Student: This nanobody covers a patch of Prp, a ribosomal processing cysteine protease from Pectinatus, where a helix lies beside a strand and nearby loops.

The target sequence is: MIKITVIRNSAEKVMGLLIKGHSGTGAYGSDIVCAAVSALAQSVILSLTEHVKSKTDFDIRPGYLYLTLQDQPTEITEAVFSVALLGFREIKRNNPKNVTISNSRG

The starting binder is: EVKLVESGGGLVQPGGSLRLSCAASGSILRILLMGWYRQTPGKQRDLVADISIKGKTNYGDSVKGRFTISRDNTKNTVYLQMNSLKPEDTAVYYCYGFFFGNLHYWGQGTQVTVSS

Modelled complex:
């Protein structure tokens, strides 16, 4: 089970991601689903840190990914996140028992 | 192929120090996190310490304050400085690498023995 939490501010703009339960050991039969979610989330981090050069706080470990913006969201950061969010929704649609997506106020 | 090569293990007296190093080679992918696990016979590998690409560290409770993990990104190398060693620290220490694309690699392990 992969739990994706989208962290939003009061204006509903994306402030970050929290992803738990993707196993680096491949402990369950949805190894390809874990890889897809991980690649999308990790690409957001690389884009924000290396291309956009946003101030971020993040931590990536097996089964855990945390990312937050340290400044206000922009049109550019929203576009970067939208790639991953749309991808997460497609993965969930095809794997509804393996993926949950929720929102939280951060 | 990705290879993780440990060095620095050995025999040391209680209260002594050792410095482990682990070099990653053969990787064309971004290293997201590297670290150290340890294992005693018949038990699971336990986290000792890890360090992320942004420099965030995480330590097992039993080693906090005694062990320090650091990295040299220019050489894809991580170090574990182990101070105030205790007999309970005796184990095989495995280098661990977590790479872009959810790839996981382990070193061969290096023995650390703490005894008088």
């Amino acid at each position: 089970m992969i739990k994706i939490t989208v962290i939003r501010n009061s204006a509903e703009k994306v402030m970050g991601l929290l992803i738990k339960g993707h196993s680096g050991t491949g402990a369950y039969g949805s190894d390809i689903v874990c890889a897809a979610v991980s690649a999308l989330a990790q690409s957001v981090i690389l884009s924000l840190t290396e291309h956009v050069k946003s101030k971020t706080d993040f931590d990536i470990r097996p089964g855990y990914l945390y990312l937050t913006l340290q400044d206000q969201p922009t049109e550019i950061t929203e576009a970067v996140f939208s790639v991953a969010l749309l991808g997460f929704r497609e993965i969930k649609r095809n794997n509804p028992k393996n993926v949950t997506i929720s929102n939280s106020r951060g | 192929e990705v290879k993780l090569v440990e060095s620095g293990g050995g025999l040391v007296q209680p209260g002594g120090s050792l410095r482990l190093s682990c070099a990653a080679s053969g990787s064309i992918l971004r290293i997201l996190l590297m670290g150290w696990y340890r294992q005693t016979p018949g038990k699971q590998r336990d986290l000792v310490a890890d360090i992320s690409i942004k420099g965030k560290t995480n330590y097992g409770d039993s080693v906090k304050g005694r062990f320090t993990i650091s990295r040299d990104n220019t050489k894809n190398t991580v170090y574990l400085q182990m101070n105030s060693l205790k007999p309970e620290d005796t184990a095989v220490y495995y280098c661990y690498g977590f790479f872009f694309g959810n790839l996981h690699y382990w070193g061969q392990g290096t023995q650390v023995t703490v005894s008088s």

How should I picture that surface?

Tutor: The target's helix presents Q42, L46 and E50, while its strand runs through F58, D59, I60 and R61 toward P62. Numbering is sequential along each chain, with no antibody scheme. Both the structures and the effects on binding are computed, not measured, so they may be mistaken.

Student: What does N58->W in the binder's CDR2 do?

Tutor: Predicted binding is improved, and this mutant becomes the current lead. Asparagine and tryptophan both only graze target R61, and binder F98 loses its packing against target I60, so the contacts do not explain the gain.

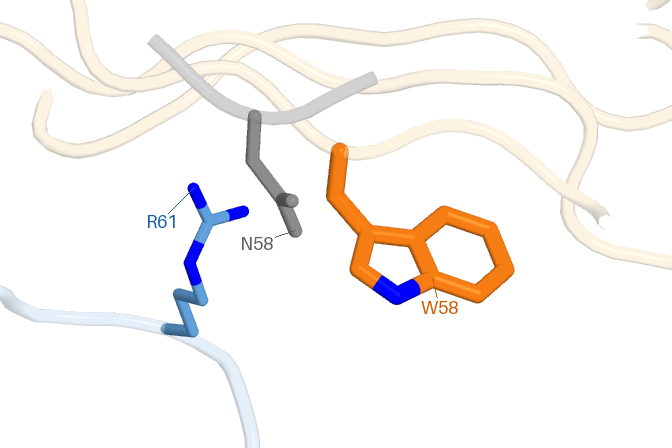
N58->W is shown near target R61, with the old side chain in gray, the new one in orange and the target in blue. Dashes in these pictures mark polar contacts in a single prediction; the discussion ignores those that don't recur across predictions.

Student: Building on that, what about S52->H in CDR2?

Tutor: Predicted affinity falls. Serine sits lightly against target D59 and I60, whereas histidine leans on target F58, and the backbone of binder K56 loses a hydrogen bond to target R61. The ring may be too bulky to let the loop lie as before.

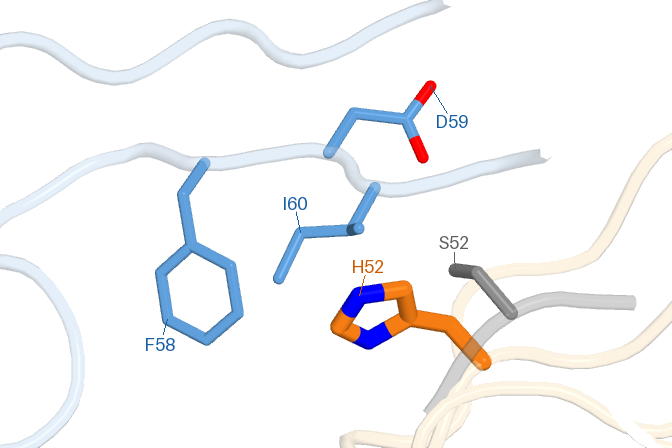
S52->H appears with target F58, D59 and I60.

Student: Suppose R30->N in CDR1 comes with N102->L in CDR3.

Tutor: That mutant is less likely to bind, by the model. In the current lead, R30 rests against target L46 and forms a salt bridge with E50, while N102 hydrogen-bonds to target S38 and Q42. Neither replacement keeps a stable contact. Both holds on the helix go together, so neither change can take the blame alone.

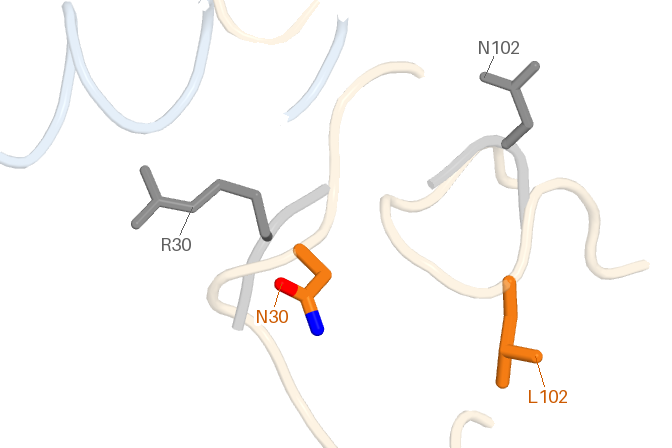
R30->N and N102->L are shown with the old binder overlaid on the new pose.

Student: How does G101->D in CDR3 fare?

Tutor: It is predicted to impair binding. Glycine's backbone hydrogen-bonds to target Q42, and with aspartate the binder cannot be placed reliably. Glycine needs little room and allows unusual backbone angles, and either property could matter this close to the helix.

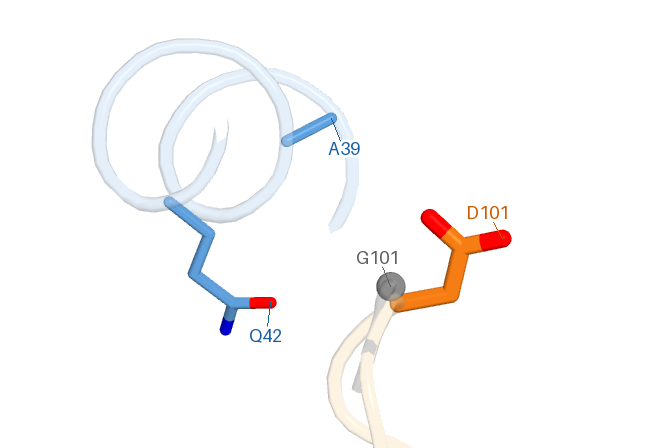
G101->D is drawn beside target A39 and Q42.

Student: And D50->F in the binder's CDR2?

Tutor: The predicted effect is negative. Aspartate forms a salt bridge with target R61, which phenylalanine trades for packing against target P62. Binder W58 gains contact with target D59 and R61, but binder K56 loses its backbone bond. The added packing apparently cannot make up for the polar links to R61.

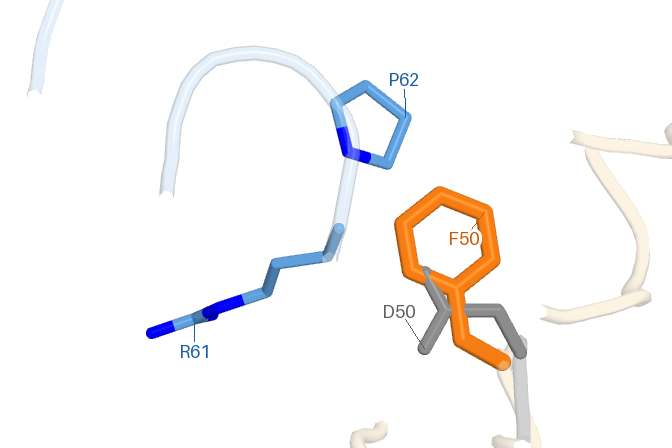
D50->F is shown with target R61 and P62.

Student: What happens with K54->F in CDR2 plus N102->S in CDR3?

Tutor: Predicted binding is reduced. Phenylalanine keeps lysine's contact with target F58 but cannot make its hydrogen bond to the backbone of target T56. Serine preserves the bonds to target S38 and Q42, while binder K56 again loses its backbone bond. The bulky ring is a plausible cause, though the changes are not separated.

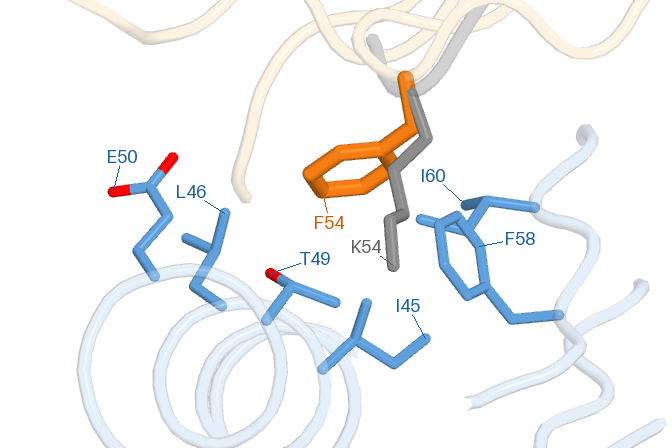
K54->F is shown near target L46, T49, E50, F58 and I60, with the old binder overlaid on the new pose.

Student: What if R30->D reverses that charge in CDR1?

Tutor: Predicted affinity drops. The salt bridge with target E50 disappears, and the short aspartate hardly reaches target L46. Arginine probably suits this spot because its long chain lies along the leucine while its positive tip meets the glutamate, which aspartate would tend to repel.

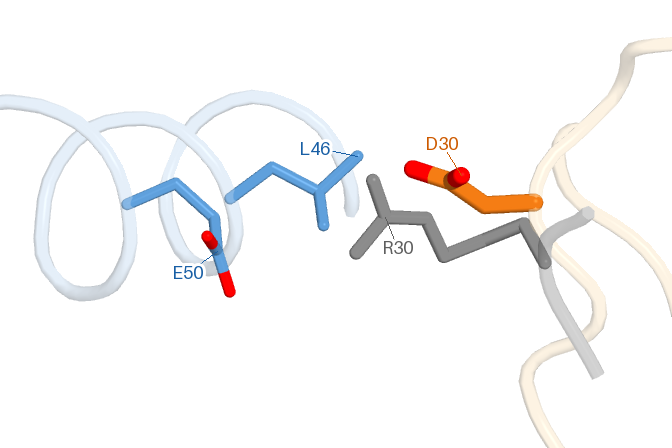
R30->D appears alongside target L46 and E50.

Student: Does K56->R in CDR2 make a difference?

Tutor: Predicted binding is essentially unchanged, so the current lead keeps lysine. Where lysine offers a backbone hydrogen bond to target R61, arginine forms a salt bridge with target D57, lies against D59 and hydrogen-bonds to Y66. Such contacts may only repay the cost of fixing a flexible, charged side chain and stripping away its water.

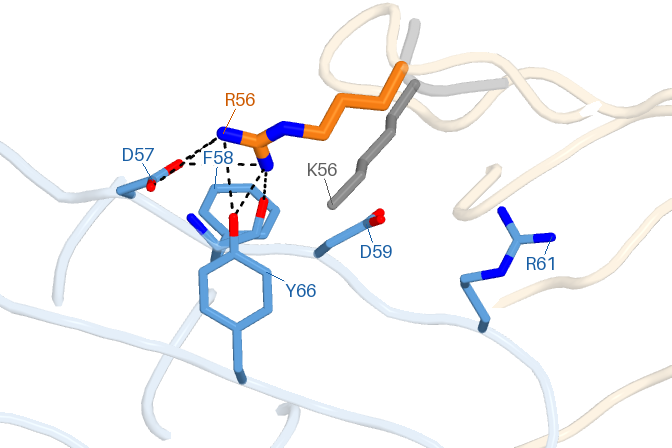
K56->R is drawn among target D57, F58, D59, R61 and Y66.

Student: How about I53->F in CDR2 together with F100->Y in CDR3?

Tutor: The predicted effect is about neutral, and neither change is kept. Isoleucine only brushes target F58, while phenylalanine settles against both F58 and I60. Tyrosine retains the packing against target Q42 and L46 and adds a hydrogen bond to S43. The changes could each matter little, or they could offset one another.

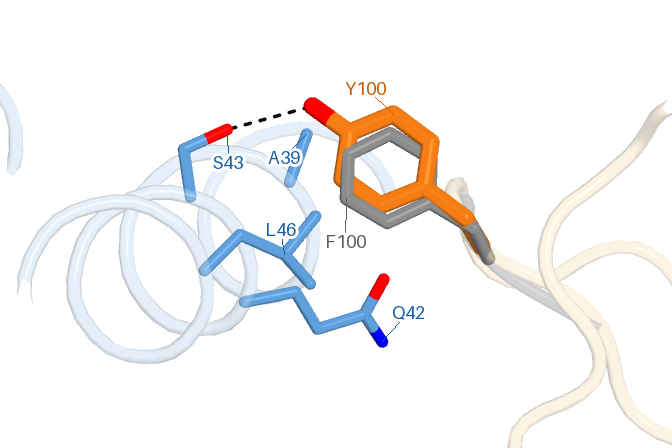
F100->Y is shown with target A39, Q42, S43 and L46.

Student: What comes of L33->Y in CDR1 with I53->S in CDR2?

Tutor: The pair is predicted to impair binding. Tyrosine extends leucine's contact with target R61 to P62, and serine only skims target F58, D59 and I60, much as isoleucine skims F58. Binder S52 also gains a hydrogen bond to target D59. Nothing in these contacts clearly accounts for the decline.

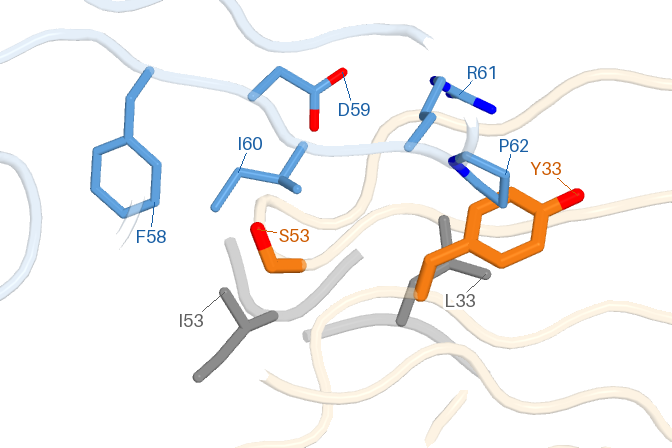
L33->Y and I53->S appear along target residues F58 through P62.

Student: What does N102->L do by itself?

Tutor: By the model, this mutant is less likely to bind. Leucine lies against target A35 and S38 but cannot reproduce asparagine's hydrogen bonds to S38 and Q42, and binder K56 loses its backbone bond. The side chains are similar in size, which suggests that this part of the helix prefers a polar partner.

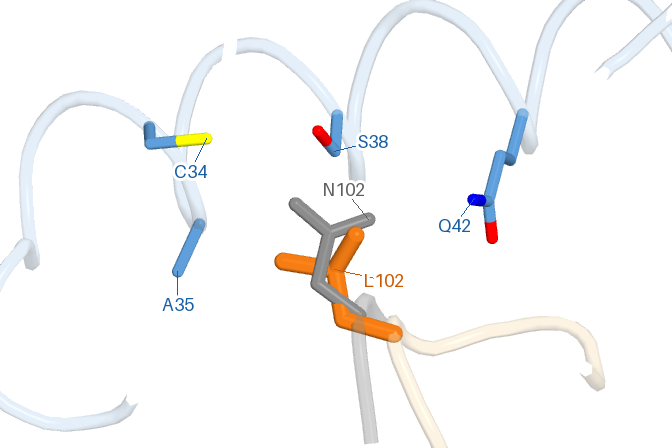
N102->L is drawn near target C34, A35, S38 and Q42.

Student: And K56->I in CDR2 combined with F100->Y in CDR3?

Tutor: Predicted affinity rises, and both changes join W58 in the current lead. Isoleucine rests against target D59, where lysine's contact is a backbone bond to R61. Tyrosine keeps the packing against target Q42 and L46, reaches A39 and hydrogen-bonds to S43. Binder S52 also bonds to target D59. Tyrosine's hydroxyl looks well matched, but the same change beside I53->F gives no predicted gain, so the credit stays with the pair.

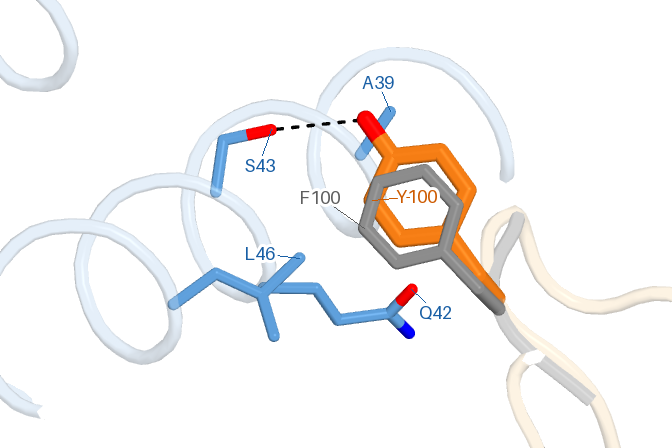
F100->Y in this mutant appears beside target A39, Q42, S43 and L46.

Student: From there, what does Y100->H do?

Tutor: Predicted binding is greatly reduced. Tyrosine spans target A39, Q42 and L46 while bonding to S43, and with histidine no dependable binding arrangement emerges. Since phenylalanine also sits against this helix, the likely need is a large, mostly hydrophobic ring, and histidine is smaller and more polar.

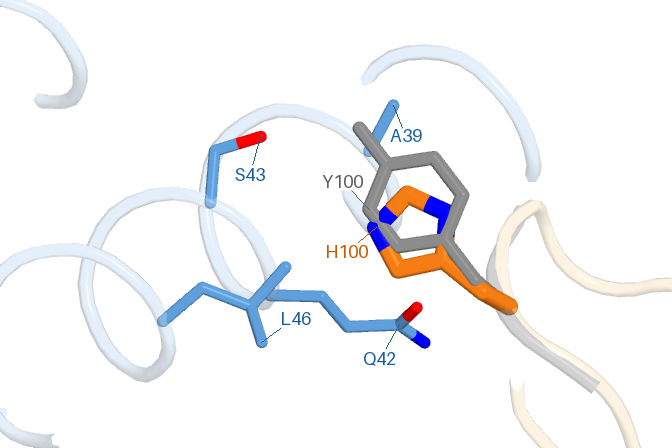
Y100->H is shown with target A39, Q42, S43 and L46.

Student: What about L32->M in CDR1 alongside Y96->Q in CDR3?

Tutor: The predicted effect is strongly negative. Methionine touches target Q42 and I60 just as leucine does, but glutamine gives up tyrosine's packing against target P62 and finds no lasting partner. Binder L33 also comes away from target R61. Losing the ring against proline seems the likelier cause, although neither change appears alone.

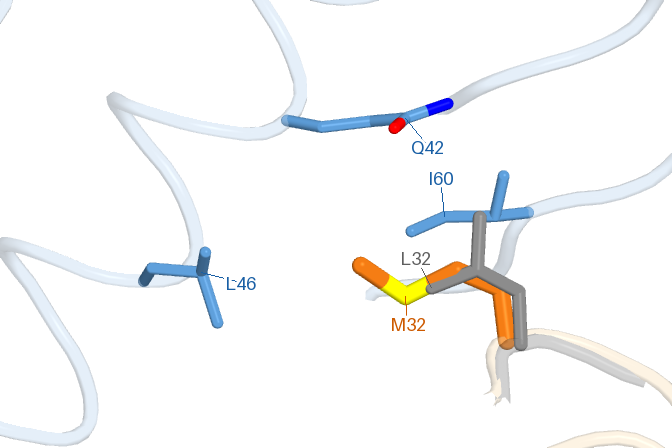
L32->M is drawn with target Q42, L46 and I60.

Student: How does F98->Q in CDR3 turn out?

Tutor: Predicted affinity falls sharply. Phenylalanine covers target R61 and P62, and the glutamine mutant has no trustworthy placement on the target. A flat aromatic face can lie against both arginine and proline, and a flexible amide is probably a poor substitute.

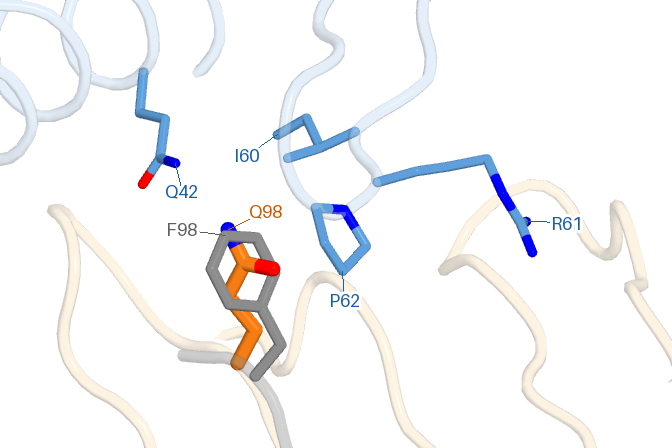
F98->Q appears near target Q42, I60, R61 and P62.

Student: What is the effect of S52->T in CDR2?

Tutor: It is predicted to impair binding. In the current lead, serine hydrogen-bonds to target D59. Threonine touches target R61 instead, and a new salt bridge from binder K54 to target D57 does not compensate. Taken with the histidine mutant, this suggests that even a little extra bulk is unwelcome here.

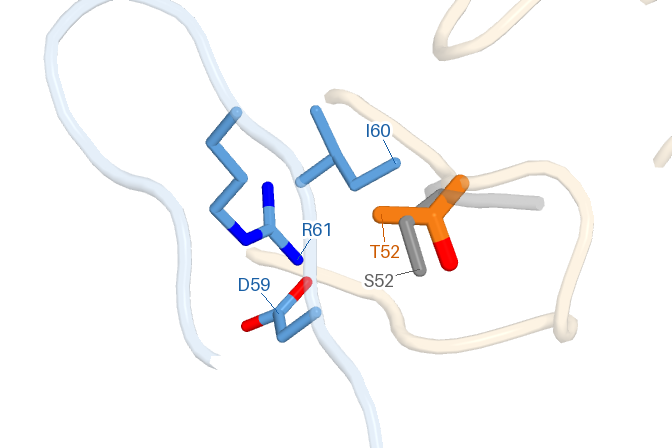
S52->T is shown beside target D59, I60 and R61.

Student: And K54->A in the same loop?

Tutor: This mutant is more likely to bind, by the model, and becomes the current lead. By this stage lysine only leans on target F58, while alanine fits against both F58 and D59. A methyl group may let the loop sit snugly on the strand without having to accommodate a long, charged chain.

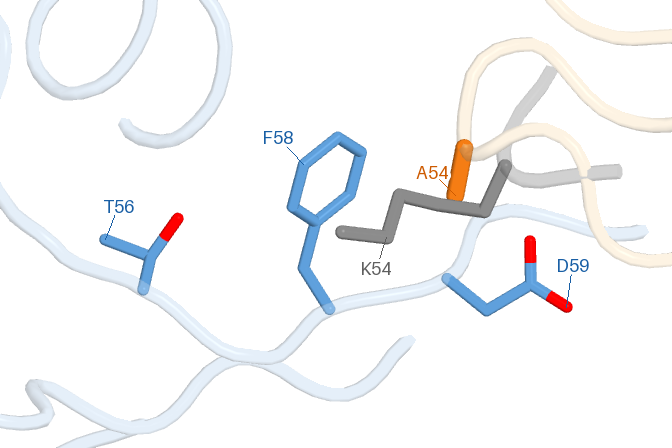
K54->A is drawn with target T56, F58 and D59.

Student: What does A54->L do there?

Tutor: Predicted binding is reduced by a large margin. Alanine nestles against target F58 and D59, but with leucine the binder's position becomes uncertain. Together with the mutant carrying phenylalanine here, this suggests that alanine's advantage comes from its small size more than from being nonpolar.

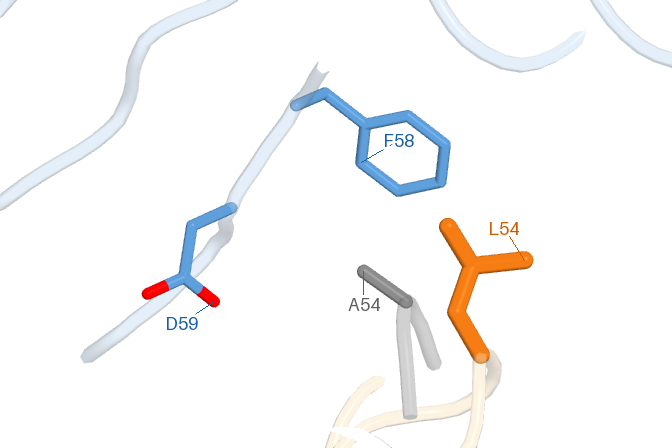
A54->L appears next to target F58 and D59.

Student: Which design comes out best overall?

Tutor: It is the one carrying K54->A, K56->I, N58->W and F100->Y. Its predicted binding is far better than that of the starting binder, and its interface is modelled with confidence.

Its sequence is: EVKLVESGGGLVQPGGSLRLSCAASGSILRILLMGWYRQTPGKQRDLVADISIAGITWYGDSVKGRFTISRDNTKNTVYLQMNSLKPEDTAVYYCYGFFYGNLHYWGQGTQVTVSS

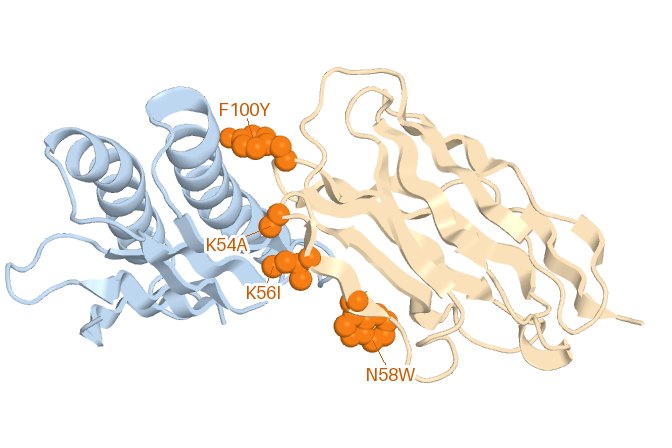
The whole final complex is shown with the target in pale blue, the binder in pale orange and the side chains that differ from the start as orange spheres.

Student: So what does this target want from a binder?

Tutor: Along the helix, the predictions favor a long, positive side chain at binder position 30 for target L46 and E50, and a large aromatic ring at 100, where tyrosine also bonds to target S43. They favor glycine at 101 and a hydrogen-bonding side chain at 102 for target S38 and Q42. Binder L32 spans target Q42 and I60.

Around target R61 and P62, they favor binder D50 for the salt bridge and an aromatic ring at 98, probably supported by binder Y96 and L33. Along the strand, they favor small residues, with binder S52 bonding to target D59 and binder A54 against target F58 and D59. Binder I56 is supported only as part of a pair, and W58 helps for reasons the contacts leave open.

The predictions argue against bulk at binder positions 52 and 54, aspartate at 30 or 101, hydrophobic replacements at 50 or 102, and smaller polar substitutes for the aromatic rings of CDR3.